The target is a TlpA family protein disulfide reductase from Micrococcales.

Target sequence: MTTDHPGKVVVVNVWASWCGPCRKEAPDLAAASRDTAKTARFVGLNIRDDREAAQAFTRAFKTPYPSIFDPEGKQLVKFSGQLSTTAIPTTLVIDRAGRSAARITGPVDRDTLAALITDTANGK

Starting antibody Fv, with VH and VL each numbered sequentially: VH: QVQLVQSGAEVKKPGASVKVSCKASGYTSTDYVIHWVRQAPGQGLEWMGETFMEYDFRTYNEKFKGKATMTRDTSTSTAYMELSSLRSEDTAVYYCTIELYDEFALQYWGQGTLVTVSS VL: DIVMTQTPLSLSVTPGQPASISCRSSQSLVDGQGINGLEWYLQKPGQSPKLLIYKASNRASGVPDRFSGSGSGTGFTLKISRVEAEDVGVYYCFQRGGPQKTFGGGTKLEIK

Backbone model:
Amino acid sequence: MTTDHPGKVVVVNVWASWCGPCRKEAPDLAAASRDTAKTARFVGLNIRDDREAAQAFTRAFKTPYPSIFDPEGKQLVKFSGQLSTTAIPTTLVIDRAGRSAARITGPVDRDTLAALITDTANGK
Amino acid sequence: QVQLVQSGAEVKKPGASVKVSCKASGYTSTDYVIHWVRQAPGQGLEWMGETFMEYDFRTYNEKFKGKATMTRDTSTSTAYMELSSLRSEDTAVYYCTIELYDEFALQYWGQGTLVTVSS
Amino acid sequence: DIVMTQTPLSLSVTPGQPASISCRSSQSLVDGQGINGLEWYLQKPGQSPKLLIYKASNRASGVPDRFSGSGSGTGFTLKISRVEAEDVGVYYCFQRGGPQKTFGGGTKLEIK
Repeated sequence: MTTDHPGKVVVVNVWASWCGPCRKEAPDLAAASRDTAKTARFVGLNIRDDREAAQAFTRAFKTPYPSIFDPEGKQLVKFSGQLSTTAIPTTLVIDRAGRSAARITGPVDRDTLAALITDTANGK
Repeated sequence: QVQLVQSGAEVKKPGASVKVSCKASGYTSTDYVIHWVRQAPGQGLEWMGETFMEYDFRTYNEKFKGKATMTRDTSTSTAYMELSSLRSEDTAVYYCTIELYDEFALQYWGQGTLVTVSS
Repeated sequence: DIVMTQTPLSLSVTPGQPASISCRSSQSLVDGQGINGLEWYLQKPGQSPKLLIYKASNRASGVPDRFSGSGSGTGFTLKISRVEAEDVGVYYCFQRGGPQKTFGGGTKLEIK
């Protein structure tokens, strides 16, 4: 788990390569990750998927951050009900102190996510 | 109005290959997905796979991995499906169908392409 | 793979009477927002399939309001409130709740 980045906002994105809204948001997530690289770290949590399909997805969309392959959703329990296997895509924003600051179900866009990350980094 | 026009019927011998084309018109963006569906004579519909037009991403039904190759040419709004090592059980009508941005459904269908494999 | 079981295999309906077609999935198709990756298609004789219902209950554009979809999770129903002659054909459910998408086996509707 890549939530071990003290002093940075951590963004966890739960996704699957076959998920339509996940496909829609993938370019925006990549862009937001680049926009906020100094203040945030992104990590994907790939669930209910095939490893080969997940790898092809990240190559095609040029995802700039790593993903954990978790086809059965076993890593989701570490978030104590913040994430579920039925809510994809979901983006969880964790503040600098390790507290959950926001949870977005459904696709995100680049500018909205970057603004949320910046606000979270500033304690808002 | 979106339209999908497929290439014409093909008759092939066992062991040959065939390449079916599907040209989309009436939609100005490249943010769509082309799906391929087959229907053997007297049988139901069978999903074969999908290819994105904008991104080089595709997914195959496991049954057709190694049999089907899906490609696309975004400049002509055309998707392709090639079937290799044809056998008589590959005789079917092959449909292309389109999933548009935010629709998440197979909204428009091509006319179908009959591929007949006979010795 | 998610298996789709469709019943009945065929049905014969007097014009003006209702019809109901059932589709069951081996795994849940619902997401956390209550959206089901389940669609219904009609293939009339000699034609390409046509989208009727998406997300389990949304009618596609141009589909008459006598068609309705319902259900959630693993059990889904397509209802036709008053069958008309033009409704003849084969009905298919289709799931997109995983990396391997599948159609049901089909239900042939005939006029009695």

Every structure and outcome here is a computational prediction, and none has been tested in the lab.

## VH position 104

Would you expect VH F104→L to destabilise the complex? Yes, the complex is likely destabilised. In the parent sequence, this CDR-H3 phenylalanine rests against target G20 and P21, while leucine makes no lasting contact. Glycine and proline offer a shallow surface that probably suits a broad ring better than a shorter, branched side chain.

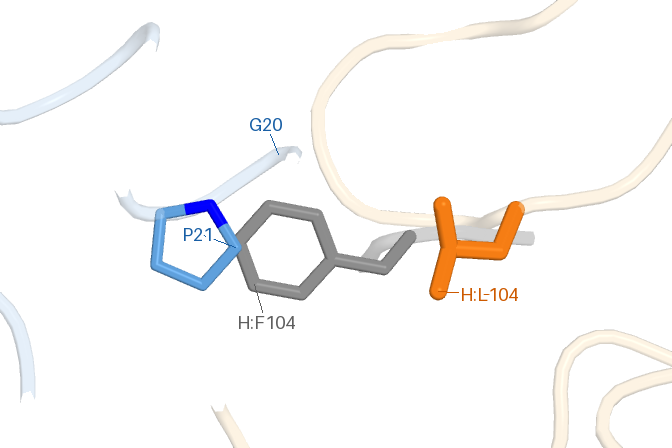
VH F104→L beside target G20 and P21, with the old side chain in gray, the new one in orange and target residues in blue. Throughout, dashed lines are the polar contacts of just the one model drawn; a bond that most other predictions lack is treated as absent in the text.

## VH 101 and VL 33

What do VH Y101→F and VL Q33→R do to the predicted strength of the complex? Nothing notable. Phenylalanine lies against target K24 just as tyrosine does, which suggests the hydroxyl adds little. In CDR-L1, arginine settles onto target T105 and G106, which glutamine only grazes, and VH D102 adds packing against K24. The extra contact brings no net gain, so we keep the parent sequence.

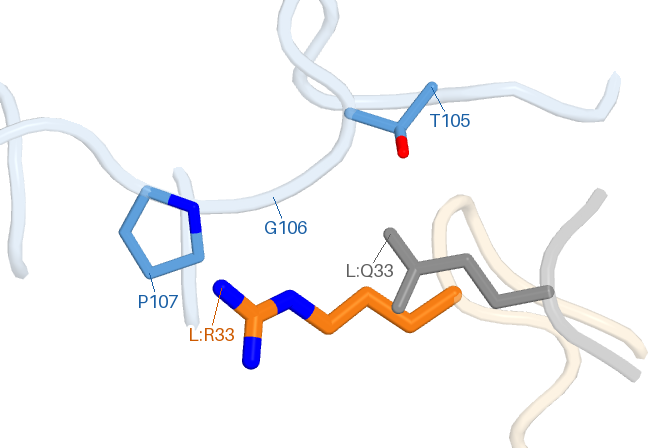
VL Q33→R with target T105, G106 and P107.

## VL position 98

Can you tell me whether VL G98→S improves or worsens binding? It is predicted to worsen it. Glycine and serine both just brush target W18 from this spot in CDR-L3, so the contacts don't explain the drop.

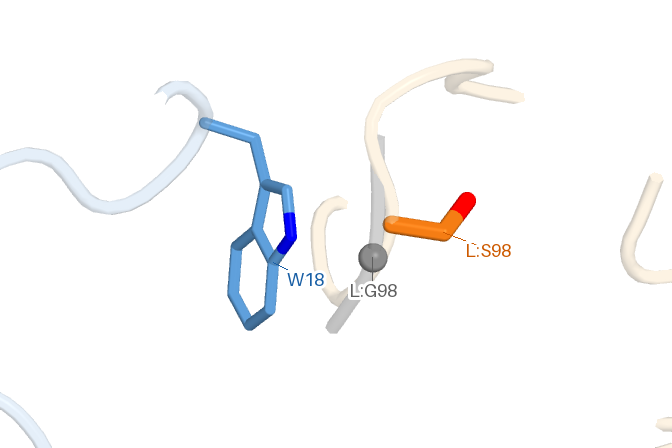
VL G98→S next to target W18.

## VH 101, 102 and 104

Does combining VH Y101→W, D102→E and F104→V help or hurt? Neither, according to the prediction. Tryptophan covers target R23 as well as K24, and glutamate preserves the salt bridge that aspartate makes to K24. Valine, like leucine earlier, loses touch with target G20 and P21. A gain at 101 may offset a loss at 104, but this mutant can't separate them, and none of the three is kept.

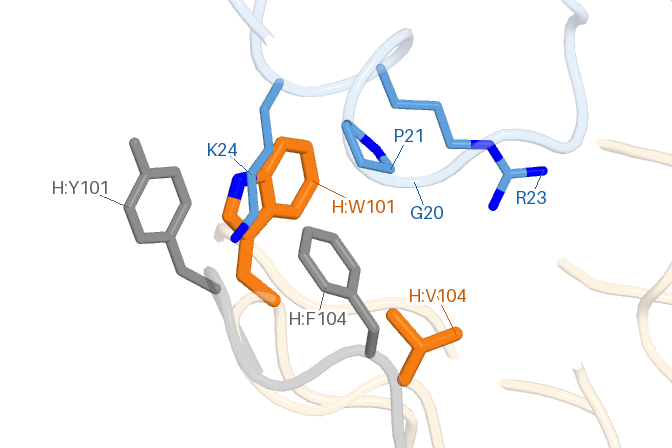
VH Y101→W and F104→V with target G20, P21, R23 and K24.

## VH 55 and 104, VL 32

Would you expect VH Y55→I, VH F104→W and VL G32→Q to destabilise the complex? Yes, it is likely destabilised severely. In the parent sequence, VH Y55 leans on target P27 and F61, VH F104 covers G20 and P21, and VL G32 forms a backbone-to-backbone hydrogen bond with target T86. The mutant has no reliable bound arrangement from which to read new contacts. With three contact points altered at once, no single replacement can be blamed.

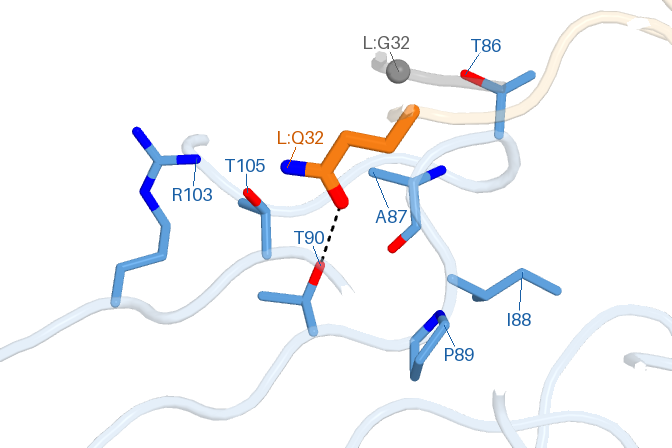
VL G32→Q near target T86, A87, I88, P89, T90, R103 and T105.

## VH 101 and VL 98

What do VH Y101→W and VL G98→I do to the strength of the complex? They are predicted to weaken it sharply. The original tyrosine sits on target K24 and the glycine skims W18, but the mutant can't be placed on the target with confidence. Tryptophan at 101 was tolerated in an earlier combination, so suspicion falls on isoleucine, whose branched bulk may not fit this part of CDR-L3.

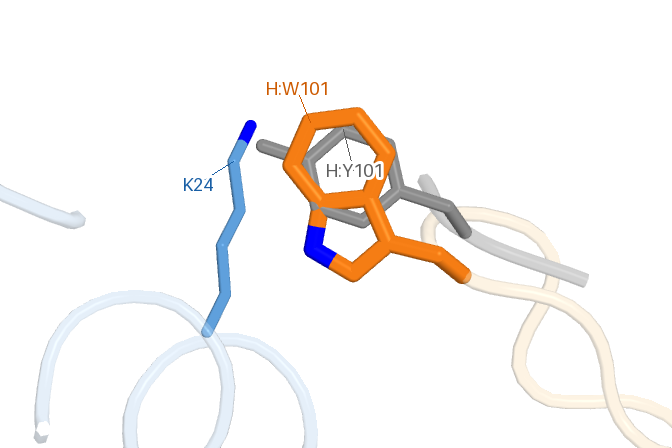
VH Y101→W beside target K24.

## VH 54 and 101

Can you tell me whether VH E54→K with VH Y101→K improves or worsens binding? The pair is predicted to improve it. Position 54, in CDR-H2, has no persistent target contact with either residue, and lysine at 101 gives up tyrosine's contact with target K24. Elsewhere, VH D102 gains packing against K24 and VL Q33 against target G106.

Neither lysine holds the target directly, so the benefit may be indirect, perhaps through how the loops settle. We can't say which replacement matters more. Both are carried into the new parent sequence.

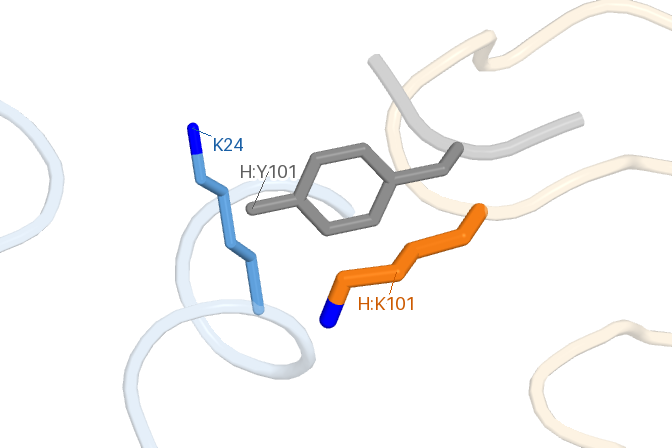
VH Y101→K beside target K24.

## VH 104 and VL 97

Does pairing VH F104→T with VL G97→Y help or hurt? It hurts badly in the prediction, leaving no dependable binding position. Threonine removes the ring that covers target G20 and P21. Tyrosine adds a large side chain where glycine's backbone hydrogen bonds to target R48, and may crowd that close approach. Either replacement could be responsible.

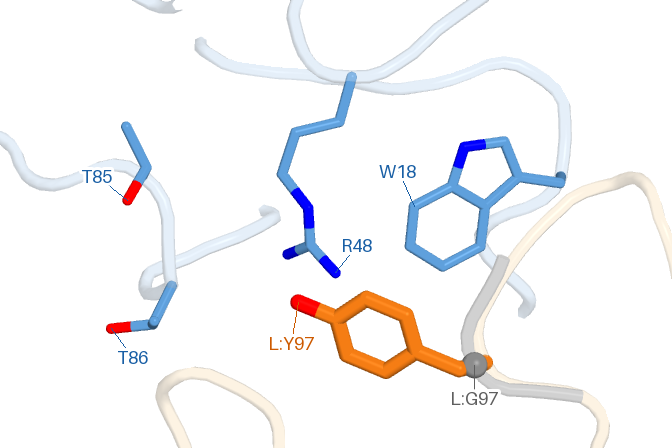
VL G97→Y laid onto the parent's pose, with target W18, R48, T85 and T86.

## VL 33 and 101

Would you expect VL Q33→L and VL K101→Q to destabilise the complex? Yes, it is likely destabilised. Position 33 trades its contact with target G106 for one with P21. VL K101 sits near target R23, an apparently awkward meeting of positive charges, and glutamine removes that clash without making a steady contact of its own. Whatever relief this offers isn't enough to make the pair worthwhile.

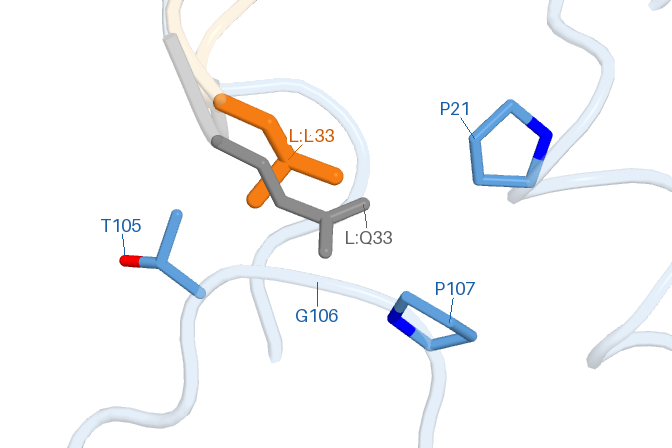
VL Q33→L with target P21, T105, G106 and P107.

## VH 56 and 57, VL 98

What do VH D56→N, VH F57→I and VL G98→N do to the strength of the complex? They are expected to weaken it greatly, and no trustworthy bound structure emerges. In the parent sequence, VH D56 and VL G98 only graze target A60 and W18, respectively. VH F57, however, spreads across A56, F57 and A60 on a target helix. Losing that ring from a hydrophobic patch is a plausible cause, though the other replacements may contribute.

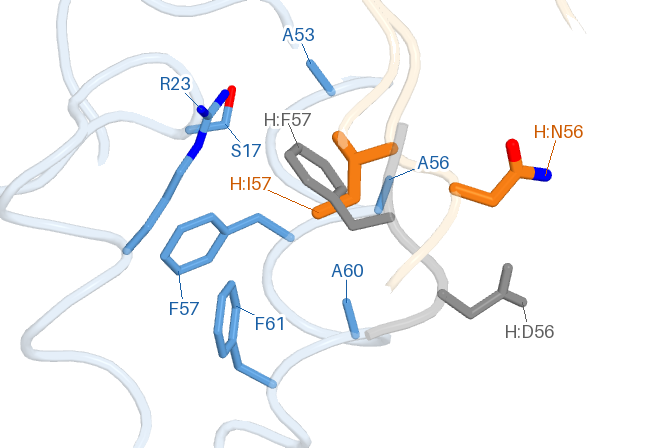
VH F57→I and D56→N with target S17, R23, A53, A56, F57, A60 and F61.

## VL position 32

Can you tell me whether VL G32→E improves or worsens binding? It worsens predicted binding by a wide margin. Glutamate rests on target A87, but the backbone hydrogen bond to T86 disappears, as does VL Q33's contact with target G106. Glycine probably lets CDR-L1 take the shape needed to meet this target loop closely. That would also fit the poor result for the mutant carrying glutamine here.

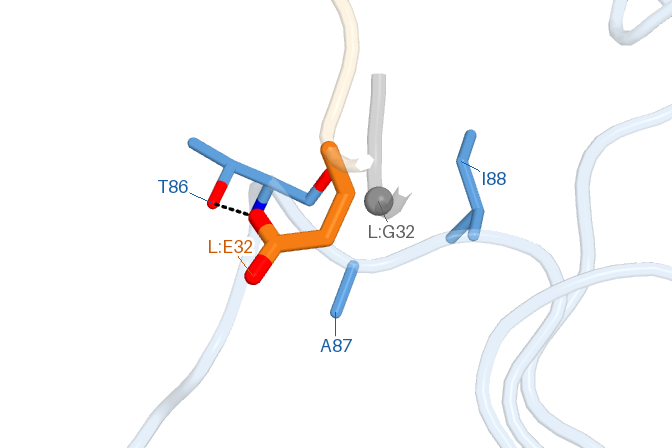
VL G32→E beside target T86, A87 and I88.

## VL position 99

Does VL P99→R help or hurt? It is predicted to help. In the current parent sequence, proline touches only target W18, whereas arginine packs against both W18 and D50. A long, positively charged side chain is a reasonable partner for an aromatic ring beside an acid, although no salt bridge appears. Meanwhile, contact with target A60 passes from VH F57 to VH Y55. Arginine joins the parent sequence.

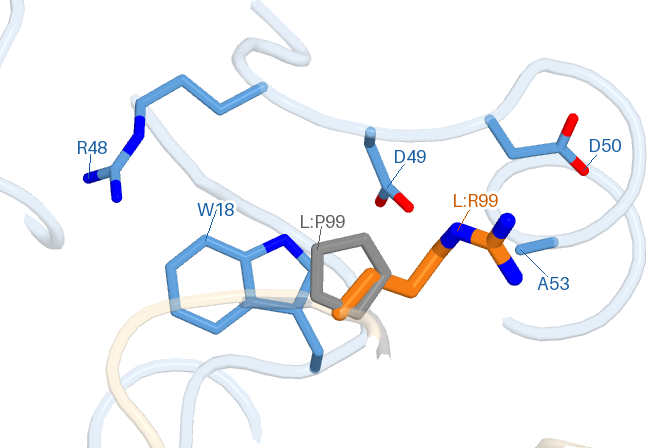
VL P99→R with target W18, R48, D49, D50 and A53.

## VH 101, VL 30 and 98

Would you expect VH K101→I, VL V30→D and VL G98→S to destabilise the complex? No, it is likely stabilised. Lysine at VH 101 has no steady contact, while isoleucine packs against target R23 and K24, presumably along their hydrocarbon stems. VL 30 shifts from grazing target T86 to grazing R48, and VL 98 still just brushes W18. CDR-L1 also gains hydrogen bonds to the backbone of target I88, from the backbone of VL D31 and from VL Q33.

All three replacements are kept, and none can take sole credit. Serine at VL 98 was unfavorable on its own earlier, so it may be a passenger here, or its effect may depend on its neighbors.

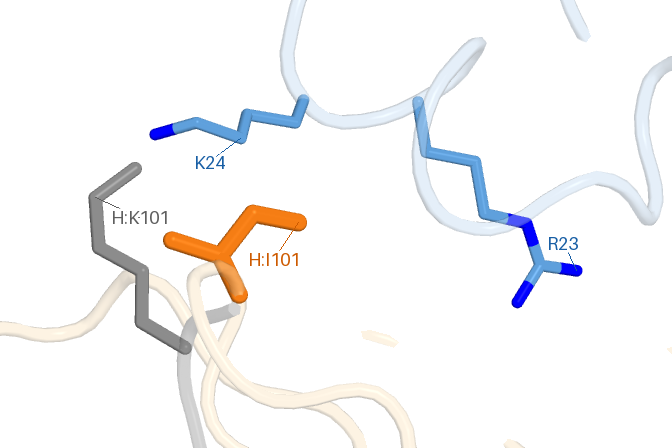
VH K101→I with target R23 and K24.

## VH position 52

What does VH F52→Q do to the strength of the complex? It weakens it in the prediction. This CDR-H2 phenylalanine packs against target R23 and F61, and glutamine hardly reaches either. A flat ring can lie against both an arginine and another aromatic, a job that a slimmer, polar side chain seems to do poorly. Phenylalanine stays.

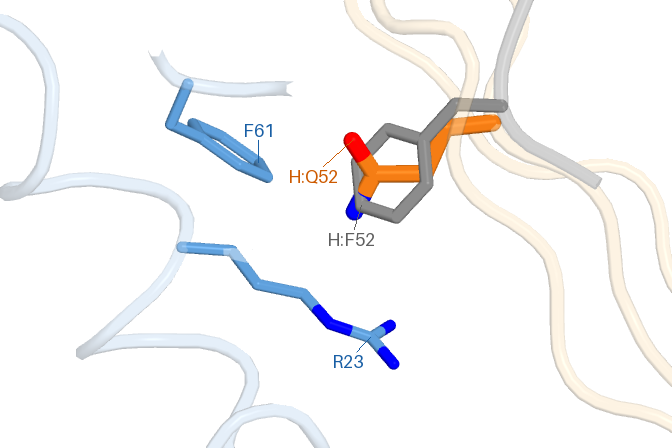
VH F52→Q beside target R23 and F61.

## VL position 31

Can you tell me whether VL D31→E improves or worsens binding? Neither; the prediction looks neutral. Glutamate only skims target T86, A87 and I88, and the hydrogen bonds from VL 31 and Q33 to the I88 backbone are both lost. The contacts don't explain why this costs so little, and they caution against crediting those bonds for the earlier gain. The parent sequence keeps aspartate.

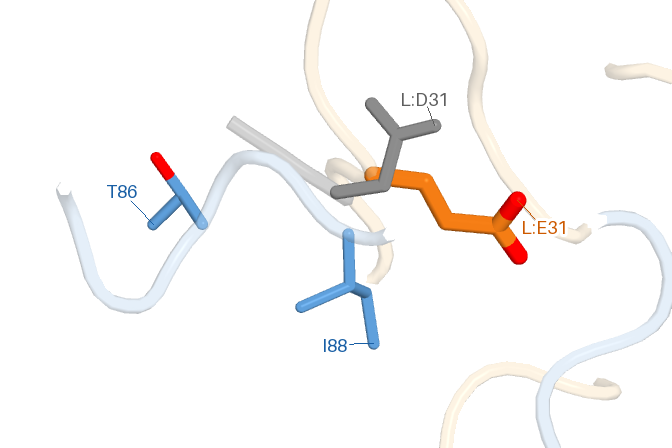
VL D31→E with target T86 and I88.

## What this target wants

The best design carries VH E54→K and Y101→I, plus VL V30→D, G98→S and P99→R. Its predicted binding is far better than that of the starting antibody, and its interface is modelled with confidence.

Final sequence: VH: QVQLVQSGAEVKKPGASVKVSCKASGYTSTDYVIHWVRQAPGQGLEWMGETFMKYDFRTYNEKFKGKATMTRDTSTSTAYMELSSLRSEDTAVYYCTIELIDEFALQYWGQGTLVTVSS VL: DIVMTQTPLSLSVTPGQPASISCRSSQSLDDGQGINGLEWYLQKPGQSPKLLIYKASNRASGVPDRFSGSGSGTGFTLKISRVEAEDVGVYYCFQRGSRQKTFGGGTKLEIK

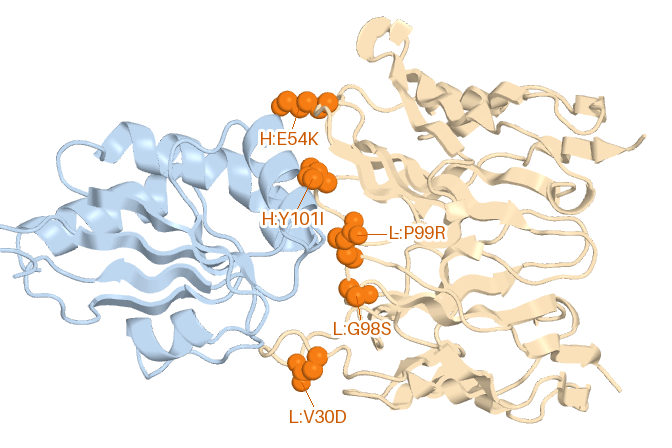
The whole final complex, with the target in pale blue, the binder in pale orange and side chains that differ from the start as orange spheres.

The predictions favor aromatic rings against the target's helices. The clearest cases are VH F52 on target R23 and F61, and VH F104 on G20 and P21, since replacing either alone lowers predicted binding. VH Y55 and F57 cover the patch around target A56, F57, A60 and F61, though they were only replaced in combinations.

Target R23 and K24 are met by acids, VH E50 and D102, with a hydrophobic residue at VH 101 lying along their side chains. That position is fairly permissive, and the best design uses isoleucine. On the light chain, the predictions favor arginine at VL 99, reaching target W18 and D50.

Where the antibody's backbone meets the target, small residues look safest. That means glycine at VL 32 beside the target's T86 to I88 loop and, less certainly, glycine at VL 97 by R48 and nothing larger than serine at VL 98. The predictions argue against adding bulk at these spots or trading away the heavy chain's rings at 52 and 104, and an extra contact is not by itself a sign of a better design.